# Design review: a nanobody against RelE

The target was RelE, the toxin of a toxin–antitoxin addiction module.

Target sequence: MYEAVFSNEFKKQLKKLKKKDKSMYERLEKKIKNILIEPSHFKHLRNVLKDEQRTQLGPFVLRFKVSENRIYFITFRHHDFAY

Starting nanobody (VHH): QVQLVESGGGVVQAGGSLRLSCAASGSFDDVFLMAWYRQAPGNVRRLVAAIFSGTGATNYEDSVRGRFTISRDNAENTVSLQMNSLKPEDTAIYYCNVNDLDLPPEDEEYSWGQGTQVTVSS

This is the structural model for those sequences.
Amino acid sequence: MYEAVFSNEFKKQLKKLKKKDKSMYERLEKKIKNILIEPSHFKHLRNVLKDEQRTQLGPFVLRFKVSENRIYFITFRHHDFAY
Amino acid sequence: QVQLVESGGGVVQAGGSLRLSCAASGSFDDVFLMAWYRQAPGNVRRLVAAIFSGTGATNYEDSVRGRFTISRDNAENTVSLQMNSLKPEDTAIYYCNVNDLDLPPEDEEYSWGQGTQVTVSS
């Protein structure tokens, strides 16, 4: 099971989400829980970085990176602004 | 900023129990994840148990599942680890960690306690 590391941007996004959409916040918690257990289950970025992955949650994209015993959570953005 | 103090470590015989406690000096309102880690000599620090602030959902390392229980008390600003059926391989320094959404990444060292030693003799 992996250590979770949050980027500063991701922390800000979580704070906003907690206030604006508690249902999506809780869905994101469950997604993060599953990622920390088995990150290999999630899609890698196409033809780019082998160690950066993503998954969708409704209209949002969660980007993360696995390095050693840590998972770095990078951003949670609407798919129109995720790249 | 949240400051963390672990307690409850000690020396115990195999099969015994200990309860670790982590007291926070600040509010858990903006903490996403609270966790216990352990580090055995010569090894990297590894996640043992975690609890999510929103749902209260928990995760456990496979080797401790069914023996350890993480819990929190928002009124006391504490997170605890009940450790039952202890084994010599559980011997380590145990650290409390919070993922504080208000803490900048450059200050992440403040999201950890000082650690408490658990020693399980056979």
């Amino acid at each position: 099971m992996y250590e979770a590391v949050f980027s500063n941007e991701f922390k800000k996004q979580l704070k906003k989400l907690k206030k604006k959409d508690k249902s999506m916040y809780e869905r994101l918690e469950k997604k993060i829980k599953n990622i920390l257990i088995e990150p290999s289950h999630f899609k890698h970025l196409r033809n780019v970085l082998k160690d950066e992955q993503r998954t969708q949650l409704g209209p949002f994209v969660l980007r993360f990176k696995v390095s050693e015993n840590r998972i770095y959570f990078i951003t949670f953005r609407h798919h129109d602004f995720a790249y | 900023q949240v400051q963390l103090v672990e307690s409850g470590g000690g020396v115990v015989q195999a099969g015994g129990s200990l309860r670790l406690s982590c007291a926070a000096s600040g509010s858990f309102d903006d903490v996403f994840l609270m966790a216990w880690y352990r580090q055995a000599p010569g090894n990297v620090r590894r996640l043992v148990a975690a609890i999510f602030s929103g749902t209260g959902a928990t995760n456990y390392e496979d080797s401790v599942r069914g023996r350890f229980t993480i819990s929190r008390d928002n009124a006391e600003n504490t997170v605890s680890l009940q450790m039952n059926s202890l084994k010599p391989e559980d011997t380590a320094i145990y650290y409390c960690n919070v993922n504080d959404l208000d803490l900048p990444p450059e200050d992440e060292e403040y999201s950890w306690g000082q650690g408490t030693q658990v020693t399980v003799s056979s």

The site spanned two helical stretches, a strand and nearby loops. It combined RelE's hydrophobic F6, L14, Y25 and I32 with charged residues such as K11, K15, E29 and K33. Numbering runs sequentially along each chain, without an antibody scheme. All structures and effects on binding were predicted computationally, not measured.

## 1. A57S/D102S

The binder's A57, in CDR2, grazed RelE's K33, while D102, in CDR3, formed a salt bridge with RelE's K15. Predicted binding improved after the two substitutions, and this became the running best. S57 brushed the target's E29 and K33, and S102 hydrogen-bonded to K15. Both serines offered small polar groups to a charged surface, but neither could be credited alone.

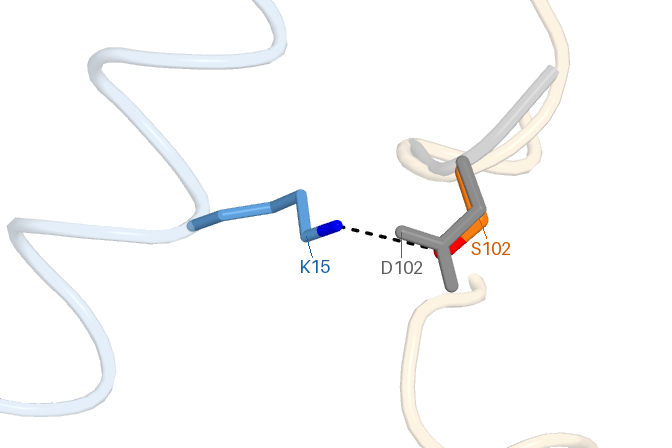
D102S is shown beside RelE's K15, with the old side chain gray, the new one orange and the target residue blue. Dashes in these pictures mark polar contacts in a single prediction; the text goes by what most predictions agree on, which may be fewer bonds.

## 2. F32L

F32, in CDR1, packed against RelE's F6, L14, Y25, E29 and I32. With leucine there, modelled binding suffered, so F32 stayed. L32 no longer reached Y25 or I32, and three hydrogen bonds elsewhere disappeared, although the binder's F52 picked up I32. The smaller side chain probably underfilled this largely hydrophobic pocket.

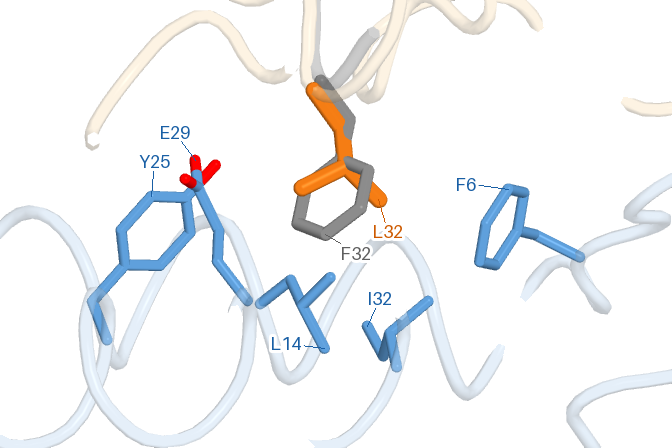
F32L is shown among RelE's F6, L14, Y25, E29 and I32.

## 3. L103G

L103, in CDR3, hydrogen-bonded to RelE's K11 through its backbone. Relative to the running best, glycine was predicted to favor complex formation, and it was carried forward. The bond survived, and the binder's P104 added another to K11. Binder residue E106 bonded to the backbone of RelE's F6 and replaced E108 as K11's salt-bridge partner. Glycine's backbone freedom may have let the loop settle around that lysine.

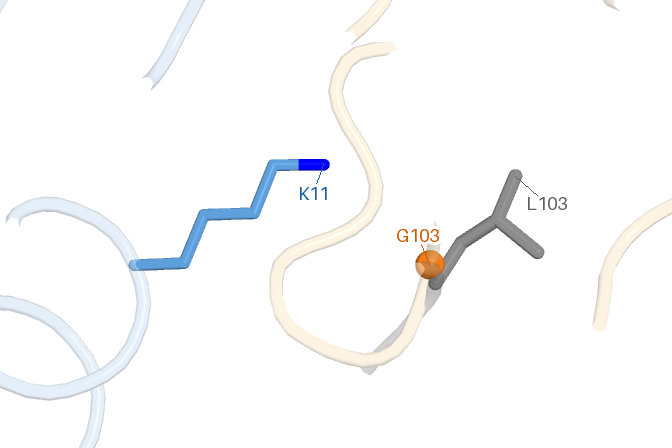
L103G is shown with RelE's K11.

## 4. F32Y

This step added a hydroxyl to the binder ring lying against RelE's F6, L14, Y25, E29 and I32. The computed result was far worse than the running best, and the substitution was dropped. Y32 touched the same five residues, but the binder lost hydrogen bonds to RelE's K11 and K15 and packing against N69. Burying a polar group in this pocket was a plausible cause.

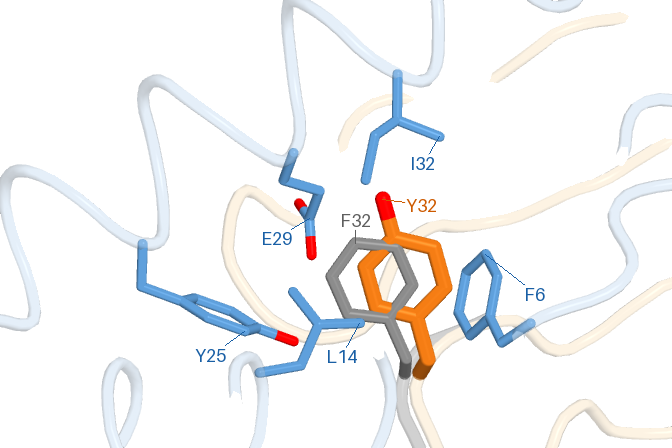
F32Y is shown among RelE's F6, L14, Y25, E29 and I32.

## 5. P105Y

P105, in CDR3, rested on RelE's N8. Given tyrosine, the binder was expected to bind worse, so proline remained. Y105 still met N8, but binder residues L101 and S102 lost contacts with RelE's K15, and G103 lost its bond to K11. Proline's ring may have held the preceding loop in position.

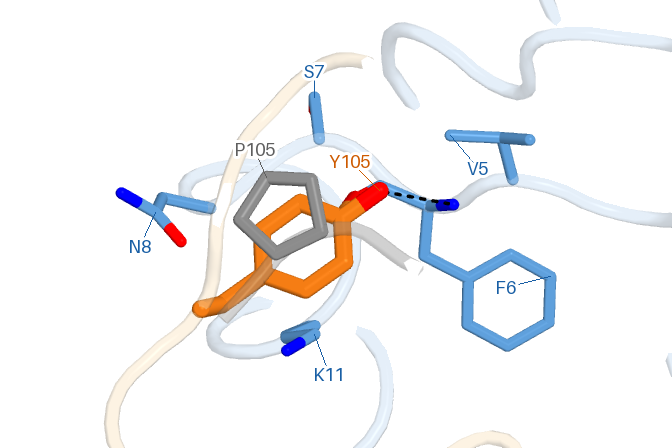
P105Y is shown with RelE's V5, F6, S7, N8 and K11, the old binder overlaid on the new pose.

## 6. F52I

F52, in CDR2, lay against RelE's E29 and K33. Predicted binding deteriorated sharply with isoleucine, and F52 was retained. The variant could not be placed reliably on the target, leaving no contacts to interpret. A flat ring may cover the aliphatic stems of those charged residues better than a short, branched chain.

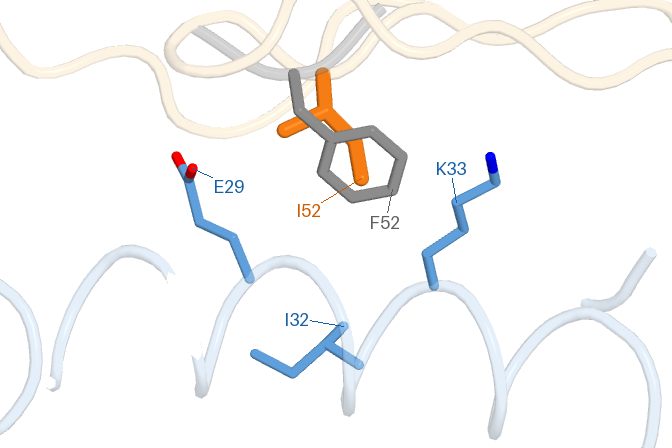
F52I is shown with RelE's E29, I32 and K33.

## 7. P105V

Valine replaced the CDR3 proline that contacted RelE's N8. Binding suffered in the prediction, and the running best stood. V105 kept N8, but binder S102 lost its bond to RelE's K15, and binder E106 lost its bonds to F6 and K11. As with tyrosine, the losses fell on neighbors, suggesting that proline shaped the loop.

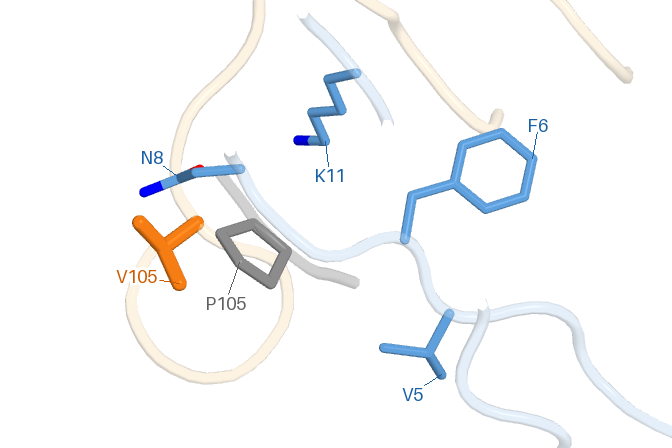
P105V is shown with RelE's V5, F6, N8 and K11.

## 8. F52D

Aspartate replaced the CDR2 ring covering RelE's E29 and K33. It was predicted to disfavor complex formation strongly and was not kept. No dependable binding geometry emerged. Loss of the aromatic surface was again a likely cause, perhaps compounded by repulsion from E29.

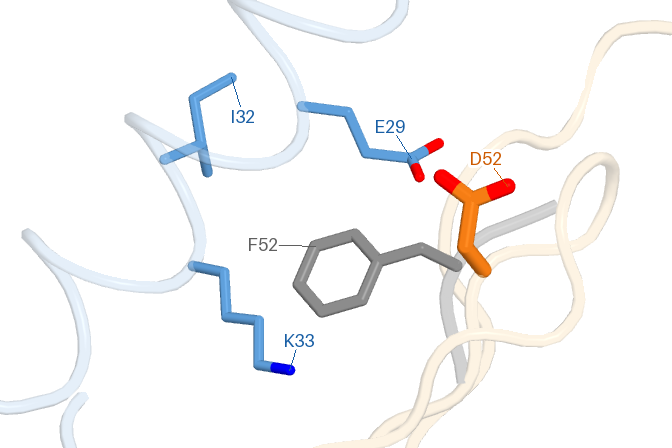
F52D is overlaid on the earlier design's pose, with RelE's E29, I32 and K33.

## 9. T55S

T55, in CDR2, packed against RelE's E26 and E29 and hydrogen-bonded to E29 through both backbone and side chain. Serine gave about equivalent computed binding, and threonine stayed. S55 lost the packing but kept both bonds, suggesting that threonine's methyl group contributed little.

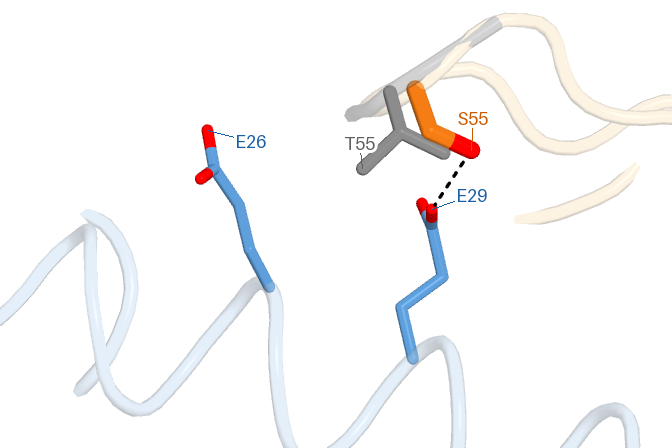
T55S is shown with RelE's E26 and E29.

## 10. D30G/F52P

D30, in CDR1, only skimmed RelE's K15, whereas the binder's F52 covered E29 and K33. With both substitutions, the binder was expected to bind far worse, and neither was kept. Its placement on RelE was uncertain. The earlier results at position 52 made the missing ring the likelier cause, though D30G was not tested separately.

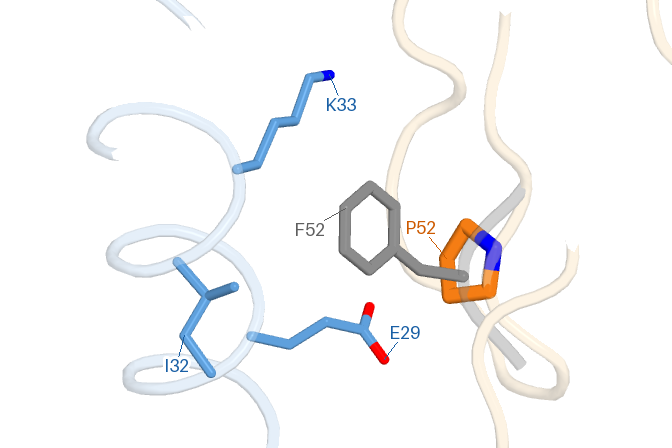
F52P is overlaid on the earlier design's pose, with RelE's E29, I32 and K33.

## 11. D100N/L101G

In CDR3, D100's backbone bonded to RelE's K11, and L101 nestled against F6, K11, L14 and K15. Modelled binding deteriorated greatly, and the pair was discarded. N100 made only glancing contact with the target's F6 and K11, as did G101 with A4. The binder shifted, losing hydrogen bonds to RelE's A4 and N69. Removing leucine's hydrophobic bulk may have unseated the loop, but the two effects were not separated.

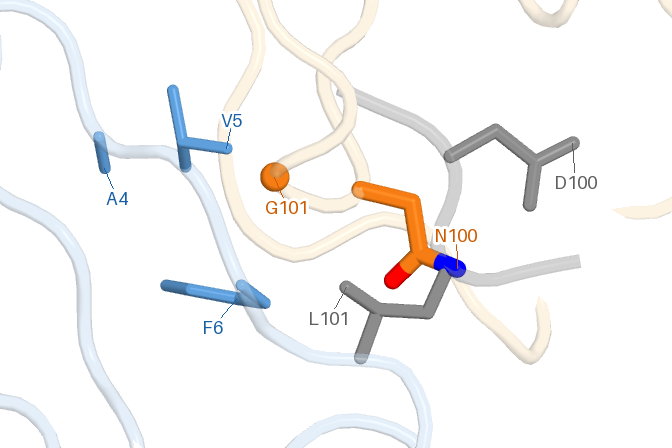
D100N/L101G is shown with RelE's A4, V5 and F6, the old binder overlaid on the new pose.

## 12. E106L

E106, in CDR3, hydrogen-bonded to the backbone of RelE's F6 and formed a salt bridge with K11. Predicted binding suffered with leucine, so glutamate remained. L106 found no stable contact, and the binder's P105 left RelE's N8. The carboxylate probably tethered this part of the loop in a way a hydrocarbon could not.

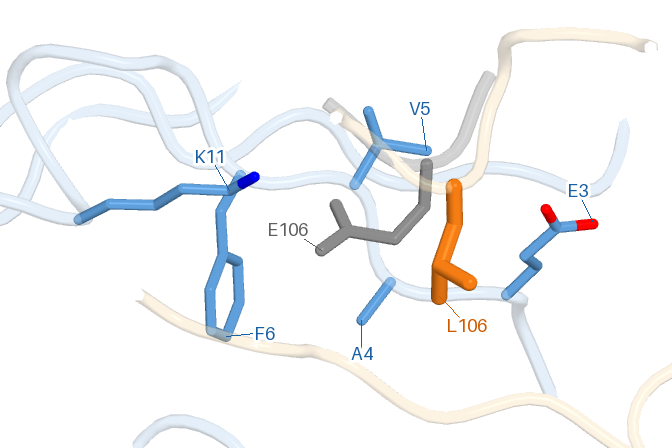
E106L is shown with RelE's E3, A4, V5, F6 and K11.

## 13. S57A/N99D

S57, in CDR2, lightly touched RelE's E29 and K33, while N99, in CDR3, bonded to the backbone of RelE's A4 and leaned on F6. The pair was computed to disfavor complex formation strongly and was rejected. A57 packed against K33, and D99 kept F6 but lost the A4 bond. Despite some new packing elsewhere, the framework lost contacts with RelE's N69, and binder L101 left F6. A charge beside that hydrophobic ring may have been costly, although S57A could also have contributed.

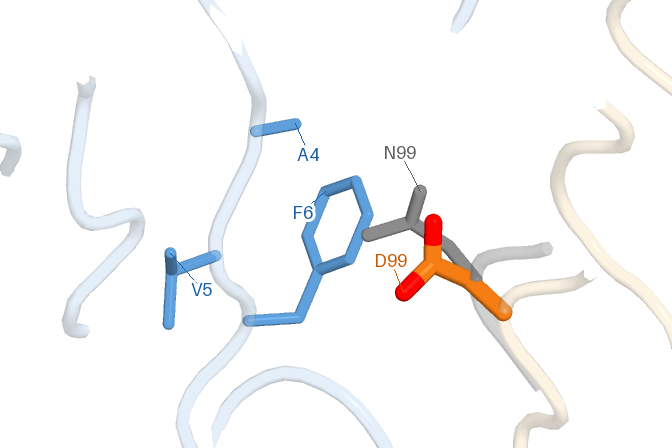
N99D is shown with RelE's A4, V5 and F6.

## 14. G54F

G54, in CDR2, made a backbone hydrogen bond to RelE's E29. Phenylalanine gave better predicted binding, and this became the running best. F54 preserved the bond and added packing against the target's K22, Y25 and E26. The ring apparently covered helix surface that glycine had left open.

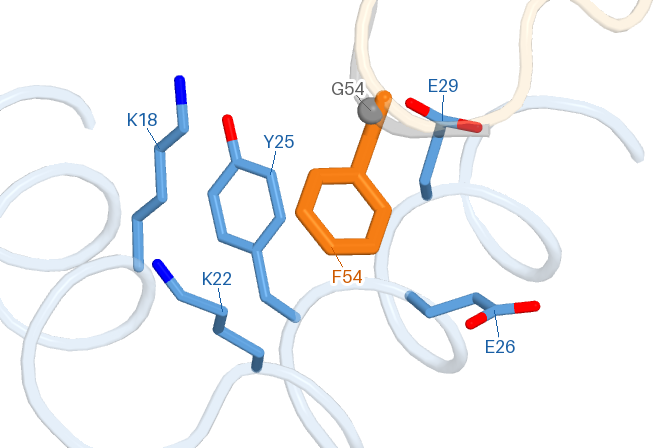
G54F is shown with RelE's K18, K22, Y25, E26 and E29.

## 15. S102D

S102, in CDR3, hydrogen-bonded to RelE's K15. With aspartate restored, the binder was expected to bind about as well, and serine stayed. D102 re-formed the salt bridge, so either polar partner seemed to suit K15. This hinted that A57S mattered in step 1, though the surrounding design had since changed.

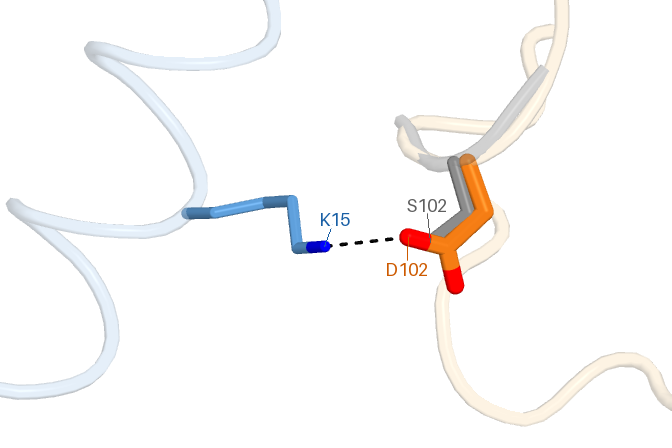
S102D is shown with RelE's K15.

## 16. N99V

N99, in CDR3, contacted RelE's F6 and bonded to the backbone of A4. Predicted binding remained comparable with valine, and asparagine was kept. V99 retained F6 without the A4 bond, while binder residues F54 and E106 gained packing against RelE's K18 and V5, respectively. The bond thus seemed replaceable, so its loss alone was unlikely to explain step 13.

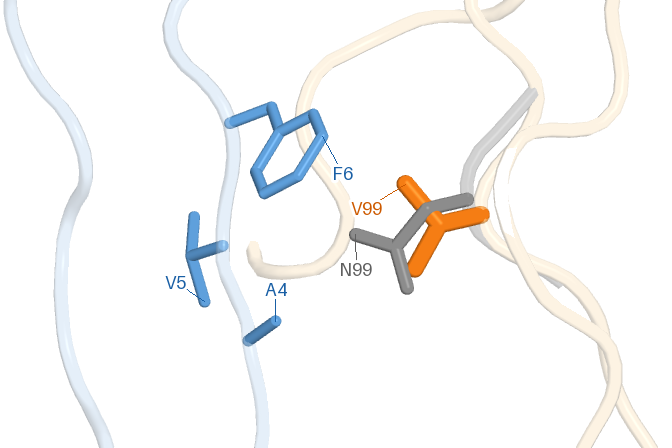
N99V is shown with RelE's A4, V5 and F6.

## The resulting design

The best design carried G54F/A57S/D102S/L103G. It was predicted to bind far better than the start, with a confidently modelled interface.

Final sequence: QVQLVESGGGVVQAGGSLRLSCAASGSFDDVFLMAWYRQAPGNVRRLVAAIFSFTGSTNYEDSVRGRFTISRDNAENTVSLQMNSLKPEDTAIYYCNVNDLSGPPEDEEYSWGQGTQVTVSS

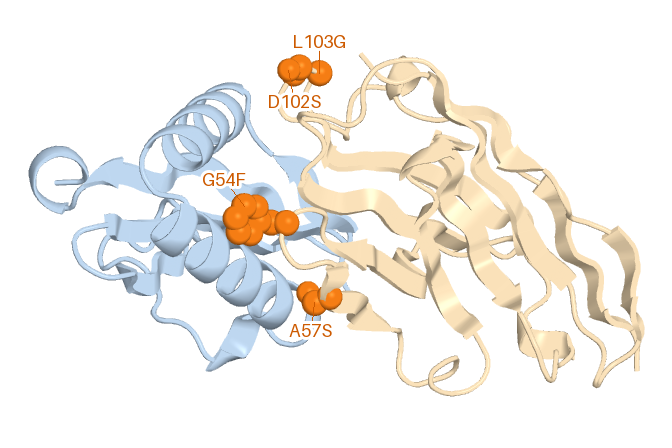
The final complex is shown with RelE pale blue, the binder pale orange and side chains that differ from the start as orange spheres.

## What RelE wants from a binder

The predictions favored three binder phenylalanines: F32 in the hydrophobic pocket, F52 across RelE's E29 and K33, and F54 against its K22, Y25 and E26. In CDR3, they favored glycine at 103, proline at 105 and glutamate at 106, reaching RelE's K11 and the F6 backbone. L101 probably supplied a hydrophobic anchor, though it was changed only in a pair. There was latitude for threonine or serine at binder position 55, asparagine or valine at 99, and serine or aspartate at 102.

The predictions argued against shrinking or hydroxylating F32, removing the ring at 52, replacing P105 or making 106 hydrophobic. They also disfavored D100N/L101G and S57A/N99D, without showing which substitution in either pair was responsible.